A tryptophan, the only aromatic residue of the site, sits in a loop just past a helical stretch of the target, a DUF4871 domain-containing protein from Lysinibacillus. The binder is a helical minibinder of 90 residues.

Target sequence: MIQQDKSSKLVGEALAKEIEWKESEYFTSKNLSMIGEPQLLGFSHSKDEKIFARKTGKYGWHFWGNRVKTGEILSIKRTHQLTNKEIELVTDAKLLGPNSGADNHAPTNMTFPEGGMWKLDAYTDGRLIGSVYVKVEN

Starting binder sequence: SEEEALVQESIEEDLKYSSKFELAALKKFHKLILKSKTMQRIAAQYFNGRISFREAQDKLKAAMRALGVTDERLIKVAVNLAVRTMRRLQ

Predicted structure:
Amino acid sequence: MIQQDKSSKLVGEALAKEIEWKESEYFTSKNLSMIGEPQLLGFSHSKDEKIFARKTGKYGWHFWGNRVKTGEILSIKRTHQLTNKEIELVTDAKLLGPNSGADNHAPTNMTFPEGGMWKLDAYTDGRLIGSVYVKVEN
Amino acid sequence: SEEEALVQESIEEDLKYSSKFELAALKKFHKLILKSKTMQRIAAQYFNGRISFREAQDKLKAAMRALGVTDERLIKVAVNLAVRTMRRLQ
């Protein structure tokens, strides 16, 4: 009856955090609608639009702050909440510099194979910058 | 391997349900795992390699039933996702 409870609580809280995938915040930067984390990262998408499975969309990824530099290579790792299927977006997209109030940006094409909640982890030159959670419709 | 087959089986079972139902199952599991010391201990046992994938499934389903959850479809989906998530985090 000793104190395995603290370790067990920490595991339970970590699991709860991993399964509490909520759609990221919608915000506006210089009249461009985005989803993500203000002043950190996001991609062009508006609350009134839907992302559909199996349809390629164009999404401008945008970054704020001095942690990313023009010319770095953007890579997006996408993880499906329910199946845990991981899809790495192999992209040659380079950060092109300021855009729409962001300090850096890169255009991307993304296609999701199925609907559901997805976590998008953005890496520049191999460094994780942050994550955006999106809902994809079937 | 046997575990890989169980993982694949759980994925195929979950695909029978809508995304809306699956998100509802996740929401219910989320609320319960934050409050239940029993569920937290089971999760820790699996995460630390003390019980198998199937044992974790069975024990978490039993724990949800003991907490009053009656929808067996919801229990199955929630537990399958949770154990697969823990496996990924190991």

Structures and outcomes here are computed rather than measured, reflecting how a structure prediction model rates each variant's interface.

## Leu34Val

What happens when Leu34, in the binder's helix 2, shrinks to valine?

Result: The mutant ranks lower than the start, so leucine stays. Neither design is placed reliably on the target, and contacts cannot explain the difference.

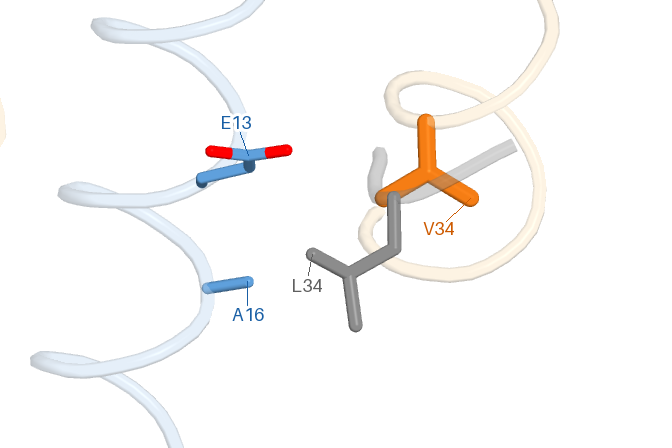
Leu34Val, with the old side chain in gray, the new one in orange, and target residues Glu13 and Ala16 in blue. Only one of the repeated predictions is pictured each time, with dashes for its possible hydrogen bonds; the description keeps to bonds found in a majority of the models.

## Leu23Arg

How does the binder fare with a positively charged arginine replacing Leu23 in helix 2?

Result: It ranks worse, and the mutation is dropped. The binding geometry is uncertain with either residue, leaving the cause unknown.

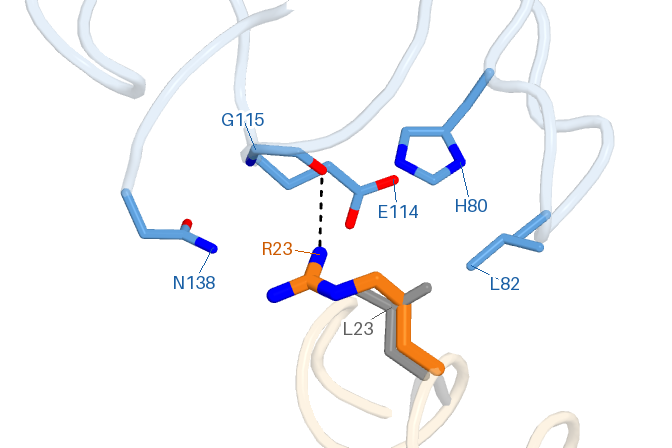
Leu23Arg, with the old binder overlaid on the new pose, and target residues including His80, Leu82 and Glu114.

## Met86Phe

What if flexible Met86, in the binder's helix 5, becomes a more rigid phenylalanine?

Result: This is a poorer predicted binder, so methionine remains. Neither modelled complex is dependable enough to show why.

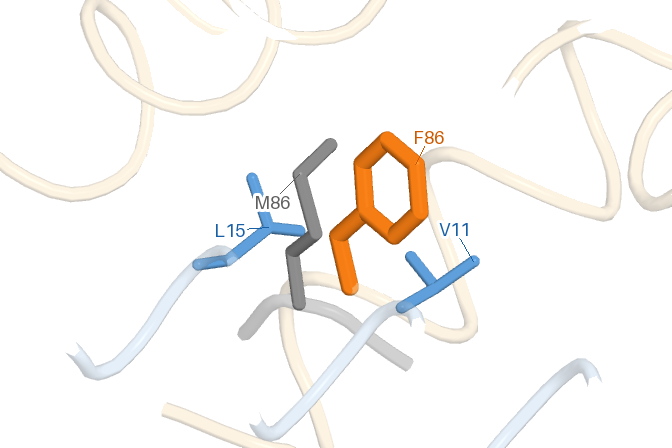
Met86Phe, with the old binder overlaid on the new pose, and target residues Val11 and Leu15.

## Phe29Trp

What does enlarging Phe29 to tryptophan do in the binder's helix 2?

Result: The larger ring is predicted to weaken binding and is not kept. How either version meets the target is unresolved.

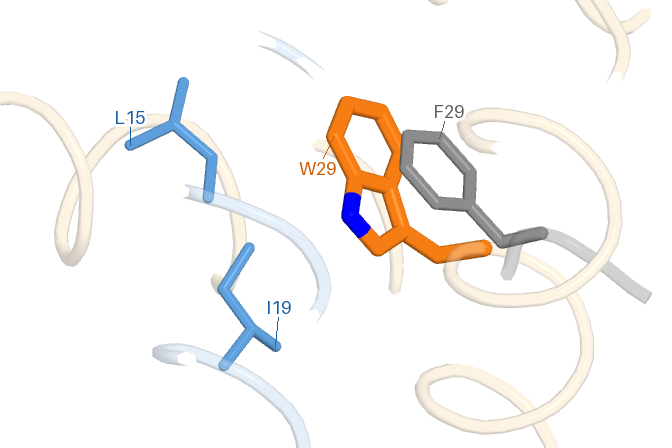
Phe29Trp with target residues Leu15 and Ile19.

## Phe29Tyr

And if the binder's Phe29 gains just a hydroxyl group, becoming tyrosine?

Result: This too ranks lower, leaving the start as the best design so far. Tyrosine and tryptophan both add bulk and a polar group, so a plain ring may suit the position, though there is no trustworthy pose to check this against.

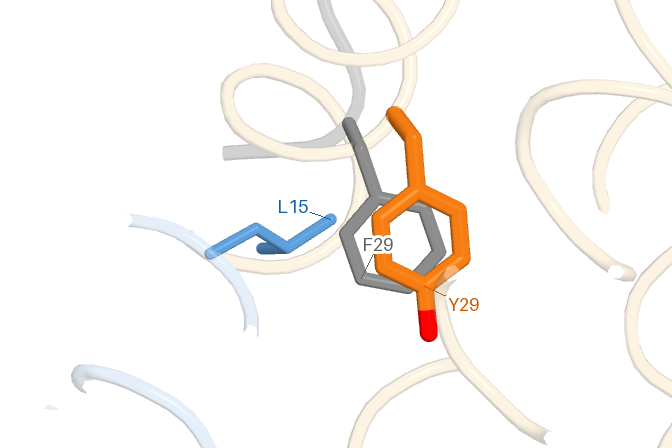
Phe29Tyr, with the old binder overlaid on the new pose, and target residue Leu15.

## Glu22Arg

What follows from reversing a charge in the binder's helix 2, turning Glu22 into arginine?

Result: The mutant ranks better and becomes the best design so far. The binder now takes a well-defined position, with Arg22 lying against Leu82 in a target loop. Arginine has a long hydrocarbon stem that can cover a leucine, which may contribute. Without reliable contacts for the glutamate, the effects of packing and charge cannot be separated.

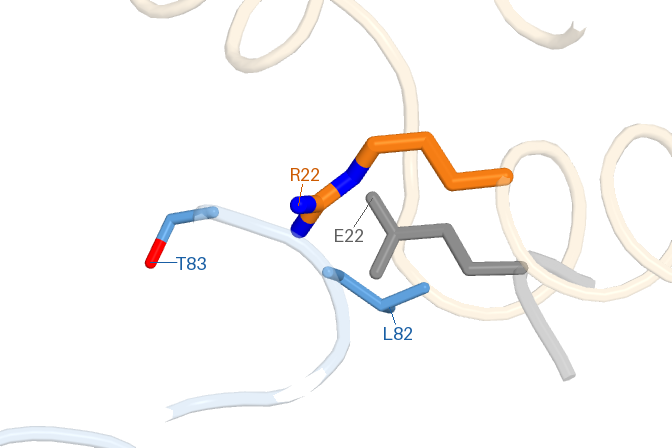
Glu22Arg with target residues Leu82 and Thr83.

## Asn48Tyr

How does a tyrosine compare with the small, polar Asn48 in the binder's helix 3?

Result: It is predicted to strengthen binding and is carried forward with Arg22. Asparagine touches target Asp5 and hydrogen bonds to the backbone of target Lys6, whereas tyrosine rests on target Val11. Covering that nonpolar side chain with a ring seems to be worth more than the polar contacts given up.

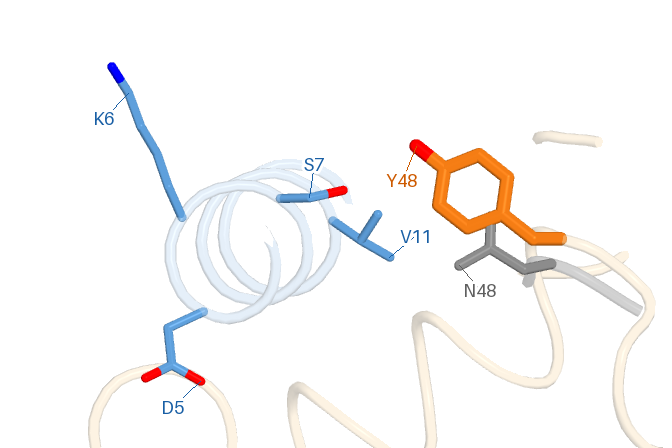
Asn48Tyr with target residues Asp5, Lys6, Ser7 and Val11.

## Leu89Phe

What happens when Leu89, near the end of the binder's helix 5, grows into phenylalanine?

Result: The mutant ranks far worse, and leucine stays. Leucine lies against target Glu18. The ring keeps that contact and also reaches target Leu15, but the neighboring binder residue Arg88 loses its packing against Glu18. The extra bulk may crowd that arginine, so a new contact needs weighing against what it displaces.

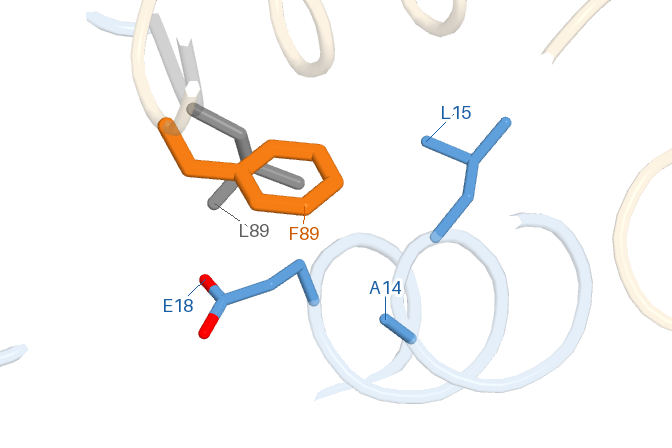
Leu89Phe with target residues Ala14, Leu15 and Glu18.

## Leu34Ile

What if the binder's Leu34 becomes isoleucine, equal in size but branched nearer the backbone?

Result: The ranking is essentially unchanged, and leucine is retained. Leucine contacts target Glu13 and Ala16, while isoleucine only grazes Ala16. Close packing here appears to matter little in this design.

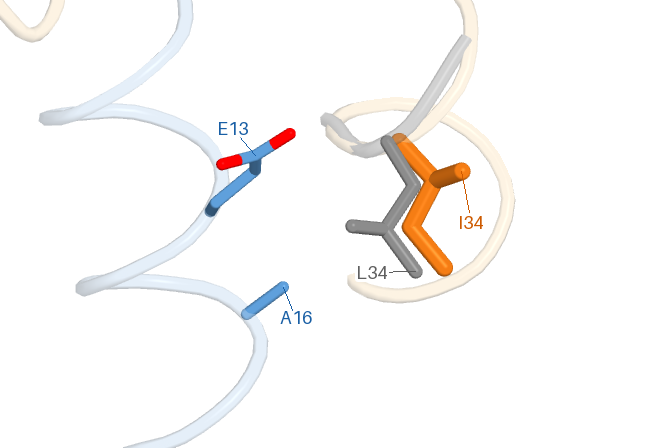
Leu34Ile with target residues Glu13 and Ala16.

## Leu81Ile

What does the same exchange, leucine to isoleucine, do at position 81 in the binder's helix 5?

Result: This mutant ranks far higher and is now the best design so far. Both side chains sit against target Leu82, and the gains appear elsewhere. Binder Ile11 now meets target Lys85, while binder Arg84 hydrogen bonds to the backbone of target Thr83 and lies along target Asn84. The altered branching plausibly lets the binder settle more snugly against this loop and the strand that follows.

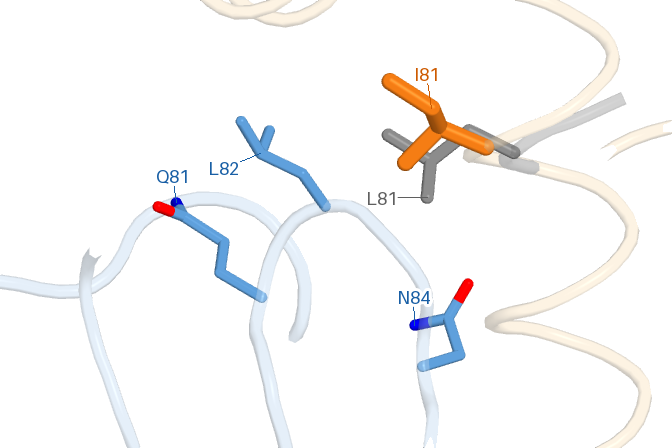
Leu81Ile with target residues Gln81, Leu82 and Asn84.

## Ile81Glu

How does a negatively charged glutamate fare in place of the binder's Ile81?

Result: It makes a far poorer predicted binder, so isoleucine stays. The side chain's contact shifts from target Leu82 to target Ile19. Binder Ile11, Leu26 and His30 lose their packing against target Lys85, Gln81 and Ile19, respectively.

Binder Arg22 gains a hydrogen bond to the backbone of target Leu82, and binder Leu89 reaches target Ala14, but these do not compensate. A charge is probably costly among these nonpolar side chains and may disturb how the binder sits.

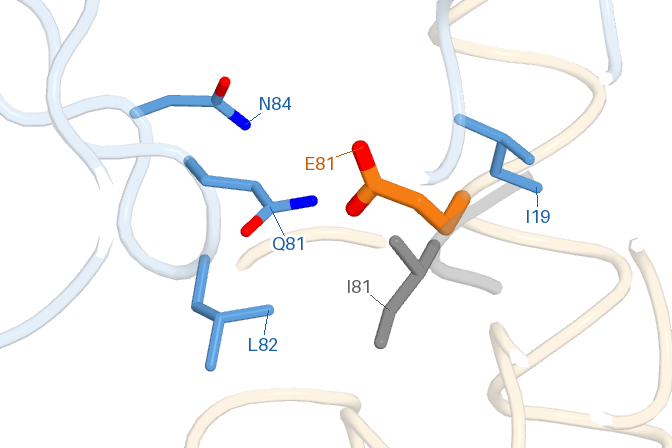
Ile81Glu with target residues Ile19, Gln81, Leu82 and Asn84.

## Arg88Tyr

What comes of trading Arg88, in the binder's helix 5, for tyrosine?

Result: The mutation is predicted to weaken binding greatly and is discarded. Arginine fits against target Glu18, Thr79 and Glu86 and forms a salt bridge with Glu18, although it also lies near the positive charge of target Lys119. Tyrosine keeps the Thr79 contact and hydrogen bonds to Lys119, but gives up the glutamates. Binder Arg84 also loses its hydrogen bond to target Asn84. Pairing with the acidic patch appears to matter more than relieving repulsion from the lysine.

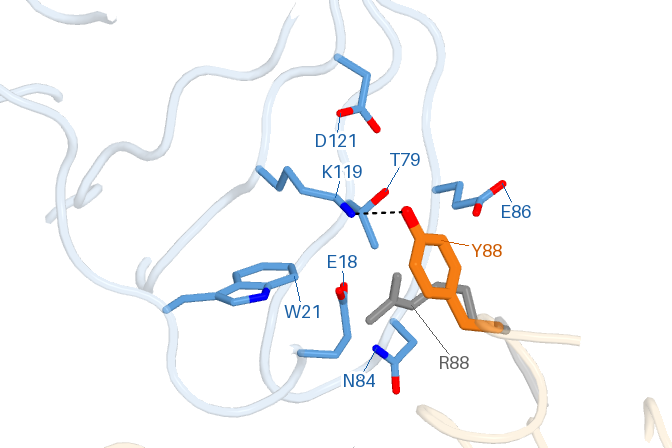
Arg88Tyr with target residues including Glu18, Thr79, Glu86 and Lys119.

## Arg88Gln

What about glutamine, flexible and polar but uncharged, in place of the binder's Arg88?

Result: The mutant ranks lower, and arginine is kept. Glutamine nestles against target Asn84, hydrogen bonding to its backbone and side chain and to target Glu86. Like tyrosine, it forfeits the salt bridge with target Glu18, which suggests that neutral hydrogen bonds are an incomplete substitute here.

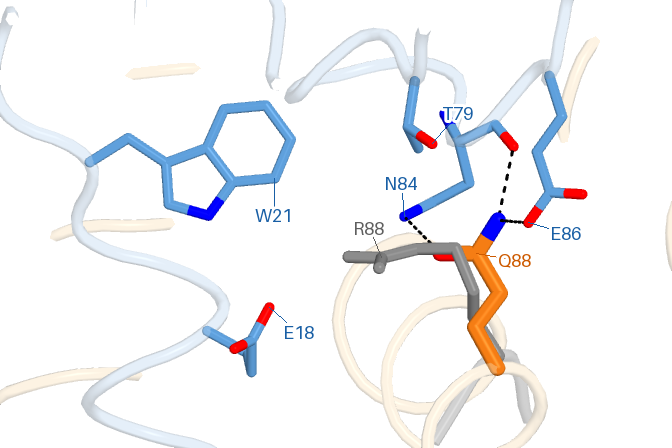
Arg88Gln with target residues Glu18, Trp21, Thr79, Asn84 and Glu86.

## His30Phe

What happens when His30, in the binder's helix 2, swaps its polar ring for that of phenylalanine?

Result: The design ranks worse, so histidine remains. Both rings contact target Ala16, Ile19 and Glu20, but only histidine can hydrogen bond to Glu20. Elsewhere, binder Leu26 and Ile33 lose contact with target Gln81 and Ala16, respectively, and binder Gln40 picks up target Lys9. Hydrogen bonding to target Asn84 passes from binder Arg84 to Arg88. The missing bond to Glu20 is a likely cause, though these other shifts may contribute.

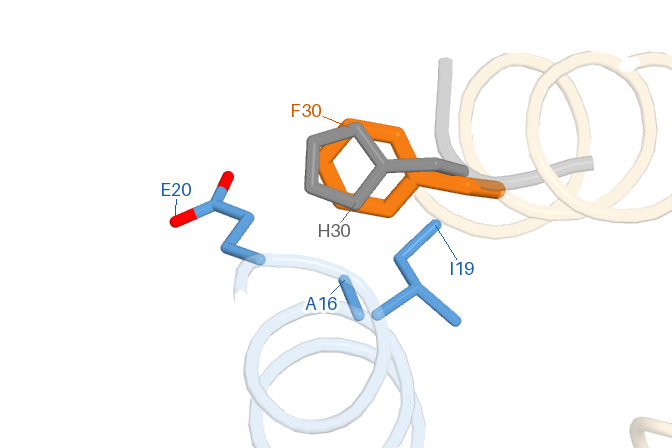
His30Phe with target residues Ala16, Ile19 and Glu20.

## Ile81Tyr

How does the binder respond when Ile81 becomes a large, aromatic tyrosine?

Result: It ranks far lower, and isoleucine is retained. Tyrosine leaves target Leu82 for target Ile19 and hydrogen bonds to the backbone of target Gln81. Binder Gln40 gains target Lys9, but binder Ile11, Leu26 and His30 lose the same contacts as in the glutamate mutant. Since a neutral residue causes similar disruption, and even leucine ranks far below isoleucine, this position seems to depend on a precise nonpolar shape.

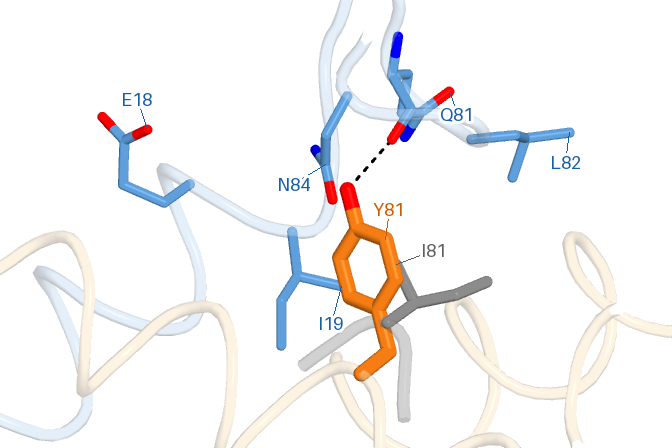
Ile81Tyr with target residues Glu18, Ile19, Gln81, Leu82 and Asn84.

## Gln40His

What does a histidine do in place of Gln40 in the binder's helix 3?

Result: Predicted binding stays about level, and the mutation is not adopted. Glutamine touches target Ser8, and histidine extends this to target Lys9 and Gly12. Meanwhile, binder Leu34 parts from target Ala16, and binder Arg41 loses its salt bridge with target Asp5. The gains and losses may simply cancel.

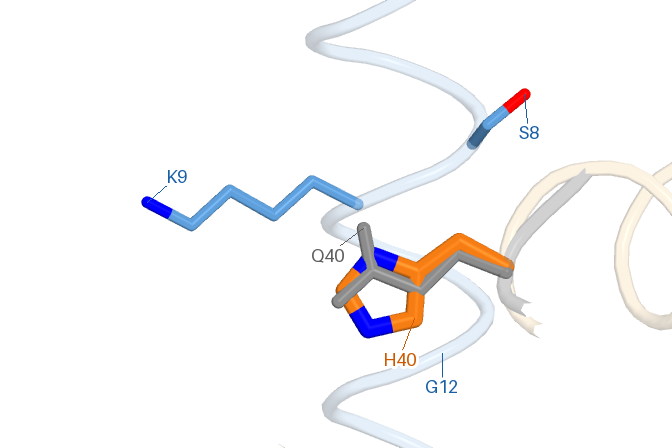
Gln40His with target residues Ser8, Lys9 and Gly12.

## Phe47Met

What if the ring of Phe47, in the binder's helix 3, gives way to a flexible methionine?

Result: The two designs rank about the same, and phenylalanine stays. Either side chain covers target Val11, although binder Tyr48 loses its own contact with that valine in the mutant. Nonpolar cover from position 47 seems to be enough, with or without a ring.

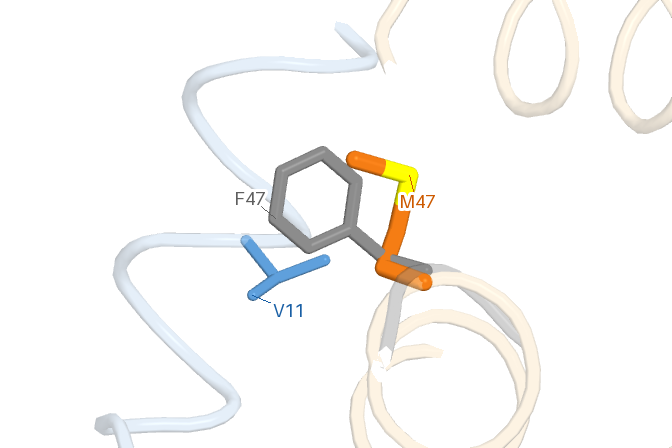
Phe47Met with target residue Val11.

## The design and its interface

The best design overall carries Glu22Arg, Asn48Tyr and Leu81Ile. It ranks far better than the start, and its interface is predicted with confidence.

Final binder sequence: SEEEALVQESIEEDLKYSSKFRLAALKKFHKLILKSKTMQRIAAQYFYGRISFREAQDKLKAAMRALGVTDERLIKVAVNIAVRTMRRLQ

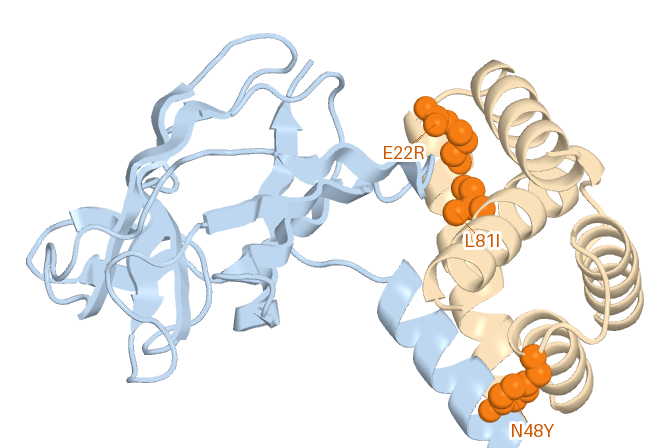
The whole final complex, with the target in pale blue, the binder in pale orange, and the side chains that differ from the start as orange spheres.

Around target Leu82, the predictions favor isoleucine at binder position 81 and arginine at 22, with binder Arg84 hydrogen bonding along target residues 82 to 84. Leucine, glutamate and tyrosine at binder position 81 all rank far lower. The target's acidic residues call for matching partners: arginine at binder position 88 for a salt bridge with Glu18, and histidine at 30 for a hydrogen bond to Glu20.

Along the target's helical stretch, the predictions favor nonpolar cover of the appropriate size. Binder Tyr48 and either phenylalanine or methionine at 47 suit the area around target Val11, while binder Phe29, Thr85 and Met86 meet target Leu15. Binder position 40 accepts glutamine or histidine, and 34 accepts leucine or isoleucine.

The changes to avoid, by these predictions, are removing the charge at binder position 88, removing the hydrogen bonding group at 30, altering the shape at 81, and placing a bulky ring at 89.